Designing a minibinder for a Thiomonas Rap1a/Tai family immunity protein

A phenylalanine, one of a long run along a single helix, marks this site on a Rap1a/Tai family immunity protein from Thiomonas. All structures and binding effects here are model predictions, so experiments might show something different.

Target sequence: MNILQRWRAIGGQKMGSKKLSFLFCITFFFFFFVNKSAQADSHELTTTNMYYTLKNINDLSYSFWQGYVEGVAETSPIYCPPAGNTVGQNVQIVVNWLGSHPKVWIMPPSIAASLALNDAYPCKNK

Starting binder: SELMKKVPVELKKVYKEHVKDNPKVMKRVIKKIKNGEEWQLTEEETQALIDLMQPILDKLKELLA

The predicted pose of the binder on its target:
């Protein structure tokens, strides 16, 4: 069960995790609607770095990007993995999908991870 | 880079169609976000935002295939 499904079960109360889910939704849509050219050299938070780091478990940044992917997985309202899904499975979904979709690497890592995860386990019919 | 210019244009079309399909709800959502009142979104308003996410991701998959 994802965070949004739990939020709807609680009846829409204003909690910190609900606030984070709404902020994710708003940031997600503002990126596409208001658009900004990528600011150069900002934080090295790039999809390229996420992909290459997560391909190499010995990379010093591996745990950071693993936590990043899990954060997207836990907060995405449109990612519905089966019970028992693990952090390692989420990482593998992202790495495998990005490896076959290089055009996506121009997107921020939050969007790229969300695309990969949603492709594997969408929540409902269109 | 040309793809980065095309993506916002195509996503805006998806957004506009969603607003057309849900004009009253989306008007309230937009007003609350602009006023910093996003914590007060109703369940219906939250669902309208969620309903927009899948079409956006679907269009992205299409454009970035």
């Amino acid at each position: 069960m994802n965070i949004l499904q739990r939020w709807r079960a609680i009846g829409g109360q204003k909690m910190g995790s609900k606030k984070l889910s709404f902020l994710f939704c708003i940031t997600f849509f503002f990126f596409f609607f208001v658009n900004k050219s990528a600011q150069a050299d900002s934080h090295e938070l790039t999809t390229t770095n996420m992909y290459y780091t997560l391909k190499n478990i010995n990379d010093l940044s591996y745990s950071f990007w693993q936590g990043y992917v899990e954060g997207v997985a836990e907060t995405s309202p449109i990612y519905c993995p089966p019970a028992g899904n693990t952090v390692g499975q989420n990482v593998q979904i992202v790495v495998n999908w990005l490896g076959s979709h290089p055009k996506v690497w121009i997107m921020p890592p939050s969007i790229a991870a969300s695309l990969a995860l949603n492709d594997a386990y969408p929540c409902k019919n269109k | 880079s040309e793809l980065m210019k095309k993506v916002p244009v195509e996503l805006k079309k998806v957004y506009k169609e969603h607003v057309k399909d849900n004009p009253k709800v989306m008007k309230r959502v937009i007003k609350k976000i602009k006023n910093g009142e996003e914590w007060q979104l109703t369940e219906e308003e939250t669902q309208a935002l969620i309903d927009l996410m899948q079409p956006i991701l679907d269009k992205l998959k299409e454009l970035l295939a």

That phenylalanine is target F29. The binder has three helices, and the third lies across F29 and reaches target L115, N118 and D119. All substitutions are in the binder, and each step is made on, and compared with, the best design so far.

Q: Is my colleague right that P to E at position 8, with L to V at position 11, weakens binding?

A: No, predicted binding is stronger, and both substitutions are carried forward. Binder P8 has no steady contact, whereas E8 forms a salt bridge with target K36. The smaller V11 still rests on target F32. The charge pair may help, though neither substitution is tested alone.

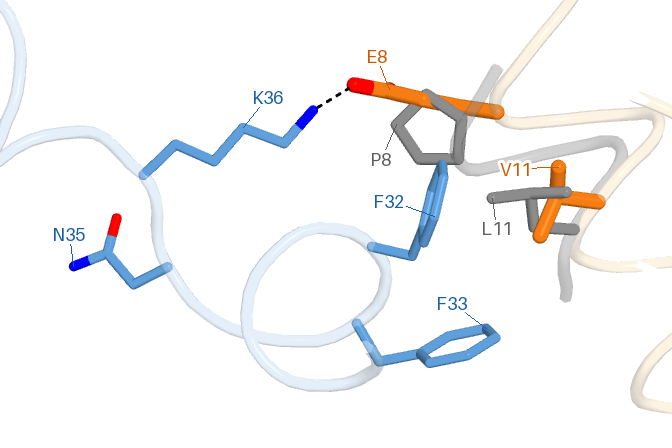
P to E at position 8 and L to V at position 11 near target F32 and K36, with old side chains gray, new ones orange and target residues blue. Each close-up shows one of several predicted models, with close polar atoms joined by dashes; some don't hold up in repeat predictions, and the text doesn't count them.

Q: Say we engineer T to V at position 46 and L to A at position 49. Gain, loss, or no real change?

A: A predicted gain, making this the best design so far. The binder shifts: position 46 moves from target F22 to I26, and position 49 from target C25 and F29 to I26 and F30. Losing a hydroxyl and some bulk may let it settle better against this greasy helix.

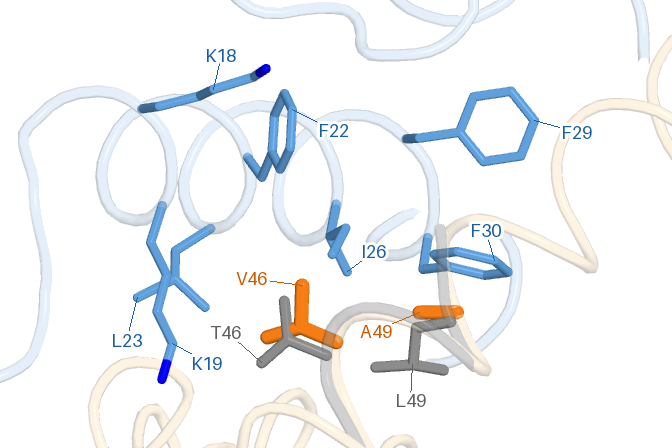
T to V at position 46 and L to A at position 49, near target F22, I26, F29 and F30.

Q: What do L to M at position 60 and K to N at position 61 do to affinity?

A: They lower predicted affinity sharply. Binder M60 adds contacts with target F33 and I111, but N61 loses lysine's hydrogen bond to target N118 and salt bridge with D119. Short, neutral asparagine seems a poor replacement.

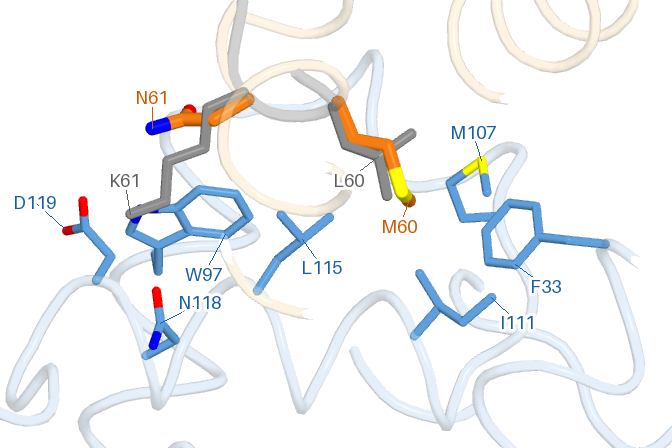
L to M at position 60 and K to N at position 61, near target L115, N118 and D119.

Q: After I to Y at position 50 and A to Y at position 65, does binding go down?

A: Yes, predicted binding falls steeply. Binder Y50 trades packing against target F22 and P77 for contact with C25 and a hydrogen bond to the F22 backbone. Binder Y65 reaches target W97, V104 and L115. The binder shifts, so accommodating these rings may cost more than they contribute.

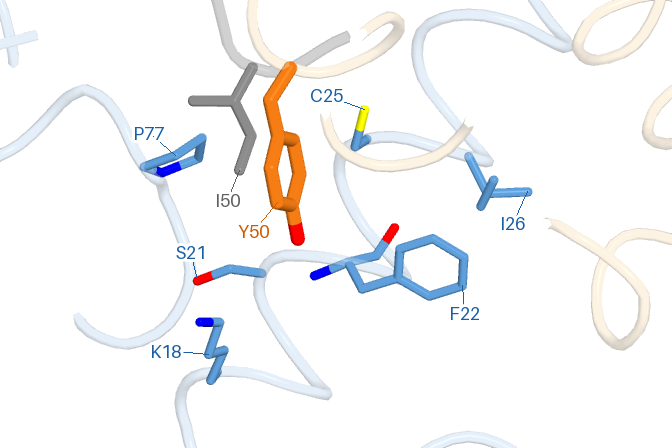
I to Y at position 50, near target F22, C25 and P77.

Q: Any binding benefit from L to N at position 57 with A to P at position 65?

A: None, the pair is a large predicted liability. Binder L57 nestles among target F29, I78 and L115, an oily setting that probably suits asparagine poorly, and proline may disturb the helix end. The variant cannot be placed reliably, so its contacts are unknown.

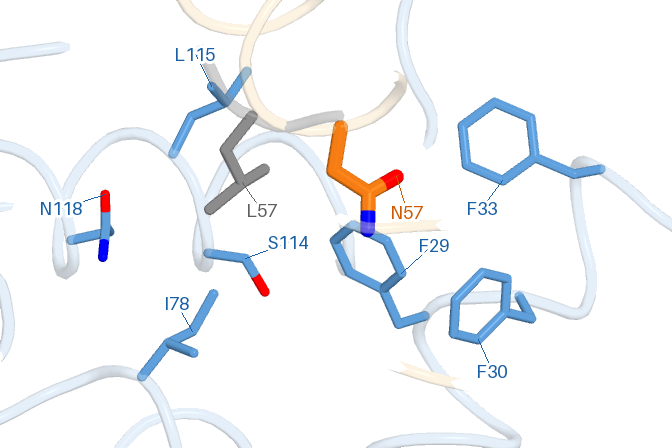
L to N at position 57, overlaid on the earlier pose near target F29, I78 and L115.

Q: Is it true that K to L at position 12, with K to E at position 61, weakens binding?

A: Yes, predicted binding is weaker. Binder L12 removes a positive charge near target K36, but E61 puts a negative one beside target D119, where the salt bridge was. The new repulsion plausibly outweighs the relief.

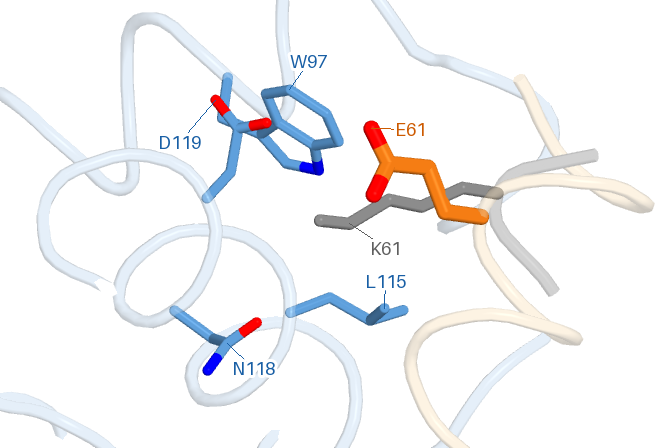
K to E at position 61, near target W97, N118 and D119.

Q: Suppose we make L to K at position 41 and Q to M at position 54. Gain, loss, or neither?

A: A large predicted loss, with no dependable binding arrangement. Binder L41 lies against target L23, where a charge may be unwelcome, and methionine cannot reproduce the hydrogen bond from binder Q54 to target N118.

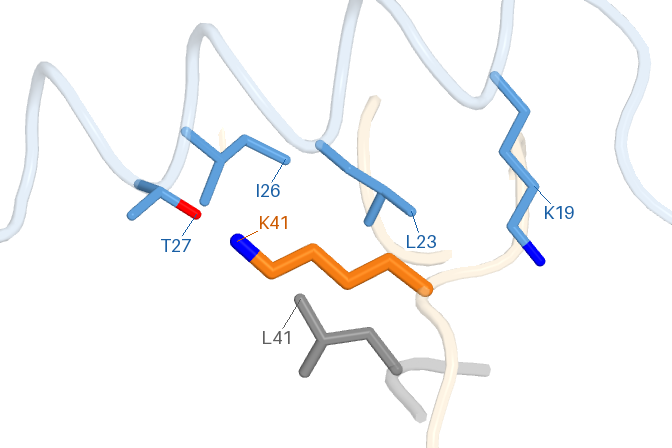
L to K at position 41, overlaid on the earlier pose near target L23 and I26.

Q: How do W to N at position 39 and I to W at position 50 affect affinity?

A: They greatly lower computed affinity. Binder W39 only grazes the target, and N39 makes no lasting contact. Binder W50 keeps target F22 and P77 and adds S21, but the binder shifts and its L52 leaves target F30. The large ring may be forcing that move.

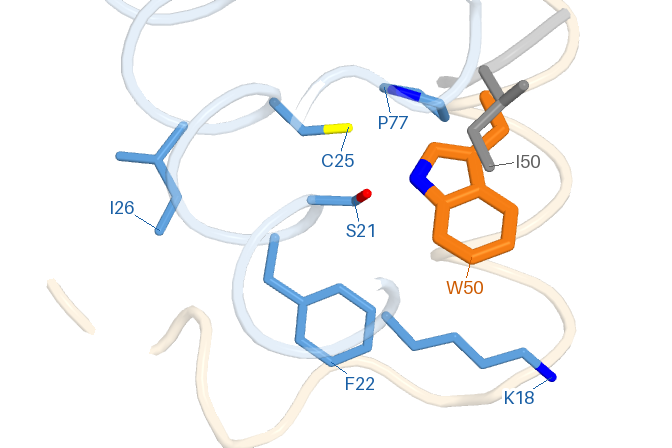
I to W at position 50, near target S21, F22 and P77.

Q: Does binding drop after M to V at position 4, together with I to W at position 50?

A: Yes, predicted binding drops a long way, and the binder's placement is uncertain. Binder M4 spans target F32, I106 and M107, perhaps beyond valine's reach. Tryptophan at position 50 is again suspect, though not isolated.

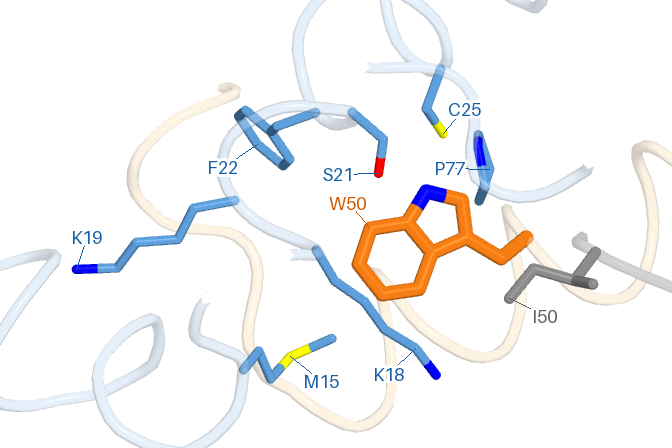
I to W at position 50, near target F22, C25 and P77.

Q: Any benefit from M to F at position 4 and I to R at position 56?

A: None, modelled binding is far weaker, with no trustworthy pose. Binder I56 sits against target F29, F30 and F33, where burying arginine's charge would probably be costly. A rigid ring at position 4 may also fit less easily than flexible methionine.

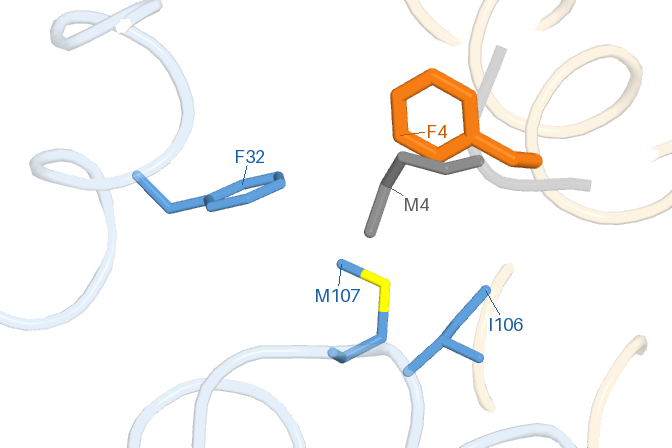
M to F at position 4, overlaid on the earlier pose near target F32, I106 and M107.

Q: A colleague expects poorer binding from L to V at position 57 with L to W at position 60. Do you agree?

A: Yes, it is predicted to be far poorer. Valine may underfill the space by target F29 and I78, while tryptophan may crowd target M107 and L115. The modelled arrangement is too uncertain to confirm either idea.

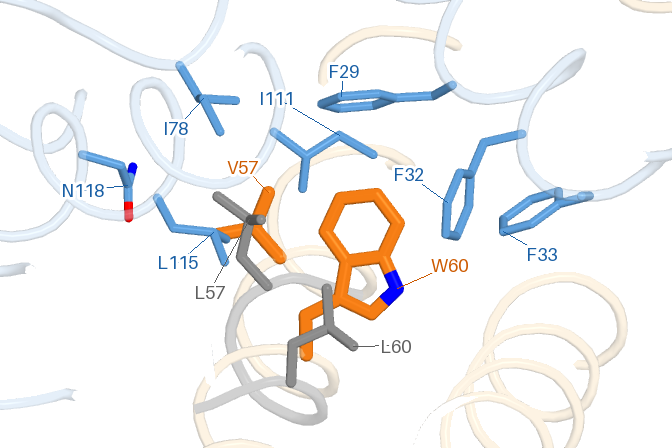
L to V at position 57 and L to W at position 60, near target F29, I78 and L115.

Q: Say we try L to I at position 57 and L to V at position 60. Gain, loss, or no change?

A: A predicted loss. Both keep touching target L115, but as the binder shifts, I57 loses target F29, S114 and N118 while gaining F28, and V60 exchanges target M107 for F32. Both remain hydrophobic but branch closer to the backbone, suggesting that shape matters too.

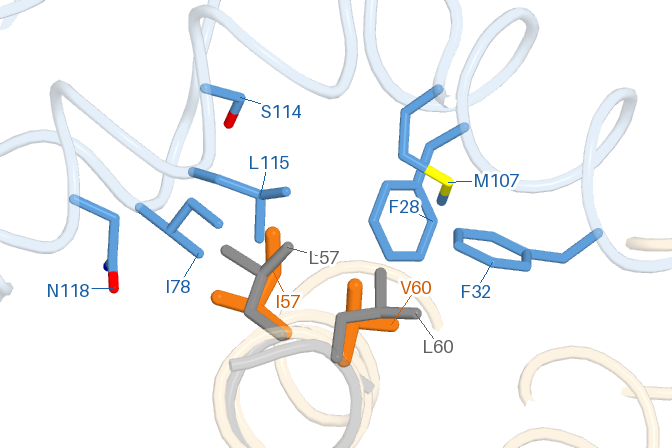
L to I at position 57 and L to V at position 60, near target F28, F32, I78 and L115.

Q: What happens to affinity with K to F at position 12 and M to Q at position 53?

A: Predicted affinity falls sharply. Binder F12 gains target F33, but Q53 keeps only target P77 and I78, losing F29 and F30. A polar amide probably suits those rings less than methionine does.

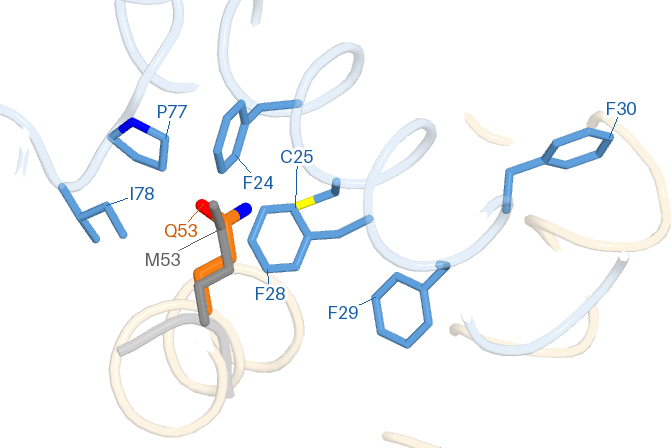
M to Q at position 53, near target F29, F30, P77 and I78.

Q: May I ask whether binding goes down after E to K at position 38 and I to L at position 50?

A: It does, by a large predicted margin. Binder position 38 moves from target T27 to F22 and I26, while L50 keeps target P77 but swaps F22 for S21. Even leucine may alter the fit here, although the charge reversal could equally cause the shift.

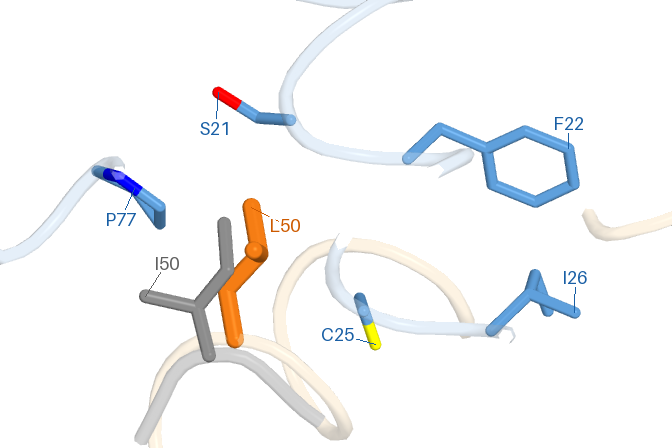
I to L at position 50, near target S21, F22 and P77.

Q: Is anything gained by V to F at position 11 with K to Y at position 61?

A: No, predicted binding suffers badly, and no reliable pose emerges. Tyrosine cannot keep the salt bridge with target D119, and phenylalanine may be too bulky where binder V11 meets target F33.

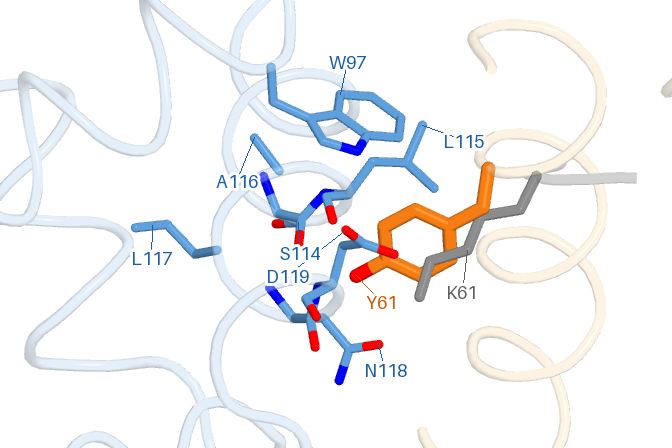
K to Y at position 61, overlaid on the earlier pose near target L115, N118 and D119.

Q: Is my colleague correct that L to F at position 57, with L to E at position 63, weakens binding?

A: Yes, computed binding is much weaker. Binder position 63 only brushes target K103 either way. Binder F57 keeps target I78, S114 and L115 but loses F29 and N118 as the pose shifts, suggesting that the ring fits poorly.

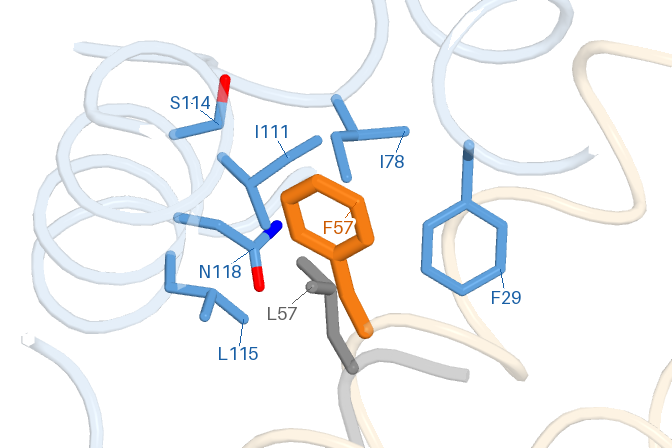
L to F at position 57, near target F29, I78 and L115.

Q: Suppose we introduce L to Q at position 3 and I to N at position 50. Gain, loss, or neither?

A: A large predicted loss. Binder Q3 only skims target I106, which leucine packs against, and N50 retains target P77 but loses F22. Both polar side chains appear to sacrifice useful hydrophobic contact.

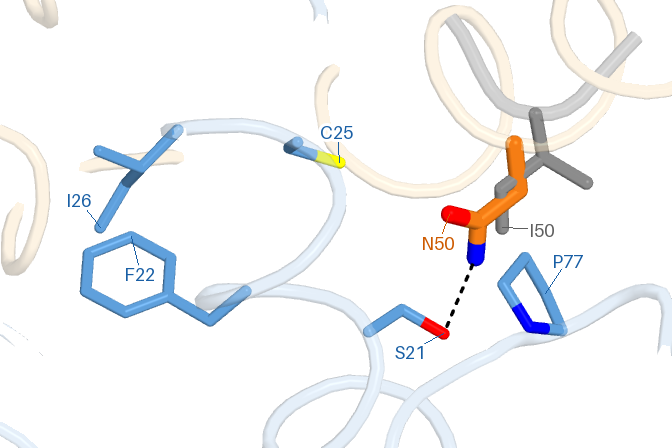
I to N at position 50, near target F22 and P77.

Q: What do E to Y at position 43 and L to F at position 57 do to affinity?

A: They lower predicted affinity greatly. Binder Y43 gains target L4, W7 and R8, and F57 keeps target F29 this time but again loses N118. The contacts do not clearly explain so large a drop, though the binder shifts and its A49 leaves target I26.

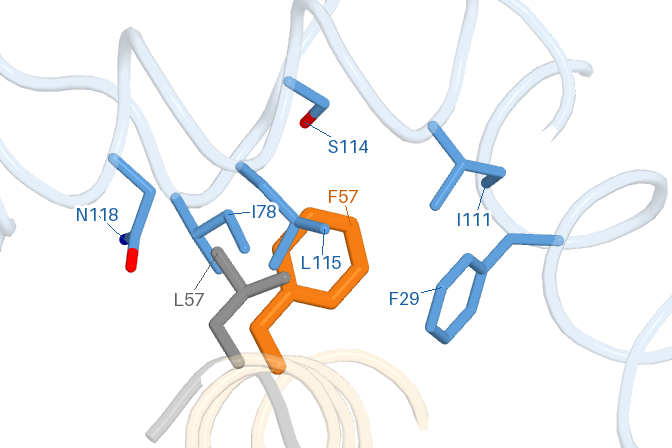
L to F at position 57, near target F29, S114 and N118.

The best design overall comes from the second step and is predicted to bind far better than the start, with a confidently modelled interface. It carries P to E at position 8, L to V at position 11, T to V at position 46 and L to A at position 49. The salt bridge from binder E8 is no longer among its steady contacts.

Final binder: SELMKKVEVEVKKVYKEHVKDNPKVMKRVIKKIKNGEEWQLTEEEVQAAIDLMQPILDKLKELLA

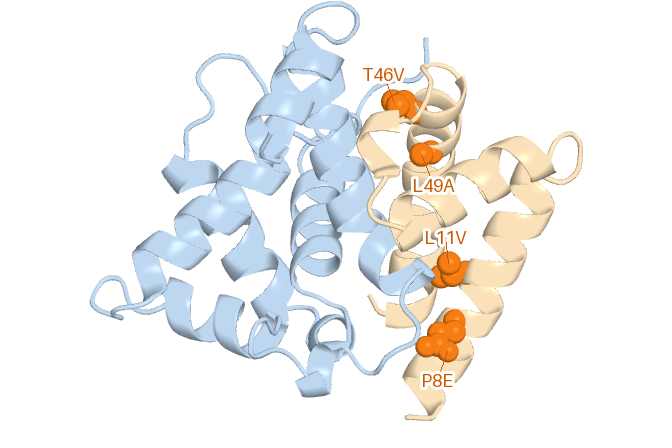
The final complex, with the target pale blue, the binder pale orange and side chains that differ from the start as orange spheres.

Because substitutions come in pairs, lessons about single positions are inferences. The predictions favor a hydrophobic face on the binder's third helix: isoleucine at 50 against target F22 and P77, methionine at 53 and isoleucine at 56 against target F29 and F30, and leucines at 57 and 60 against target L115. They also favor small nonpolar residues at 46 and 49 beside target I26, glutamine at 54 for target N118, and lysine at 61 for target D119, with binder M4 and L41 adding hydrophobic support. They disfavor polar groups on these oily surfaces, large rings at 50 or 57, altered branching at 50, 57 or 60, and loss of the positive charge at 61.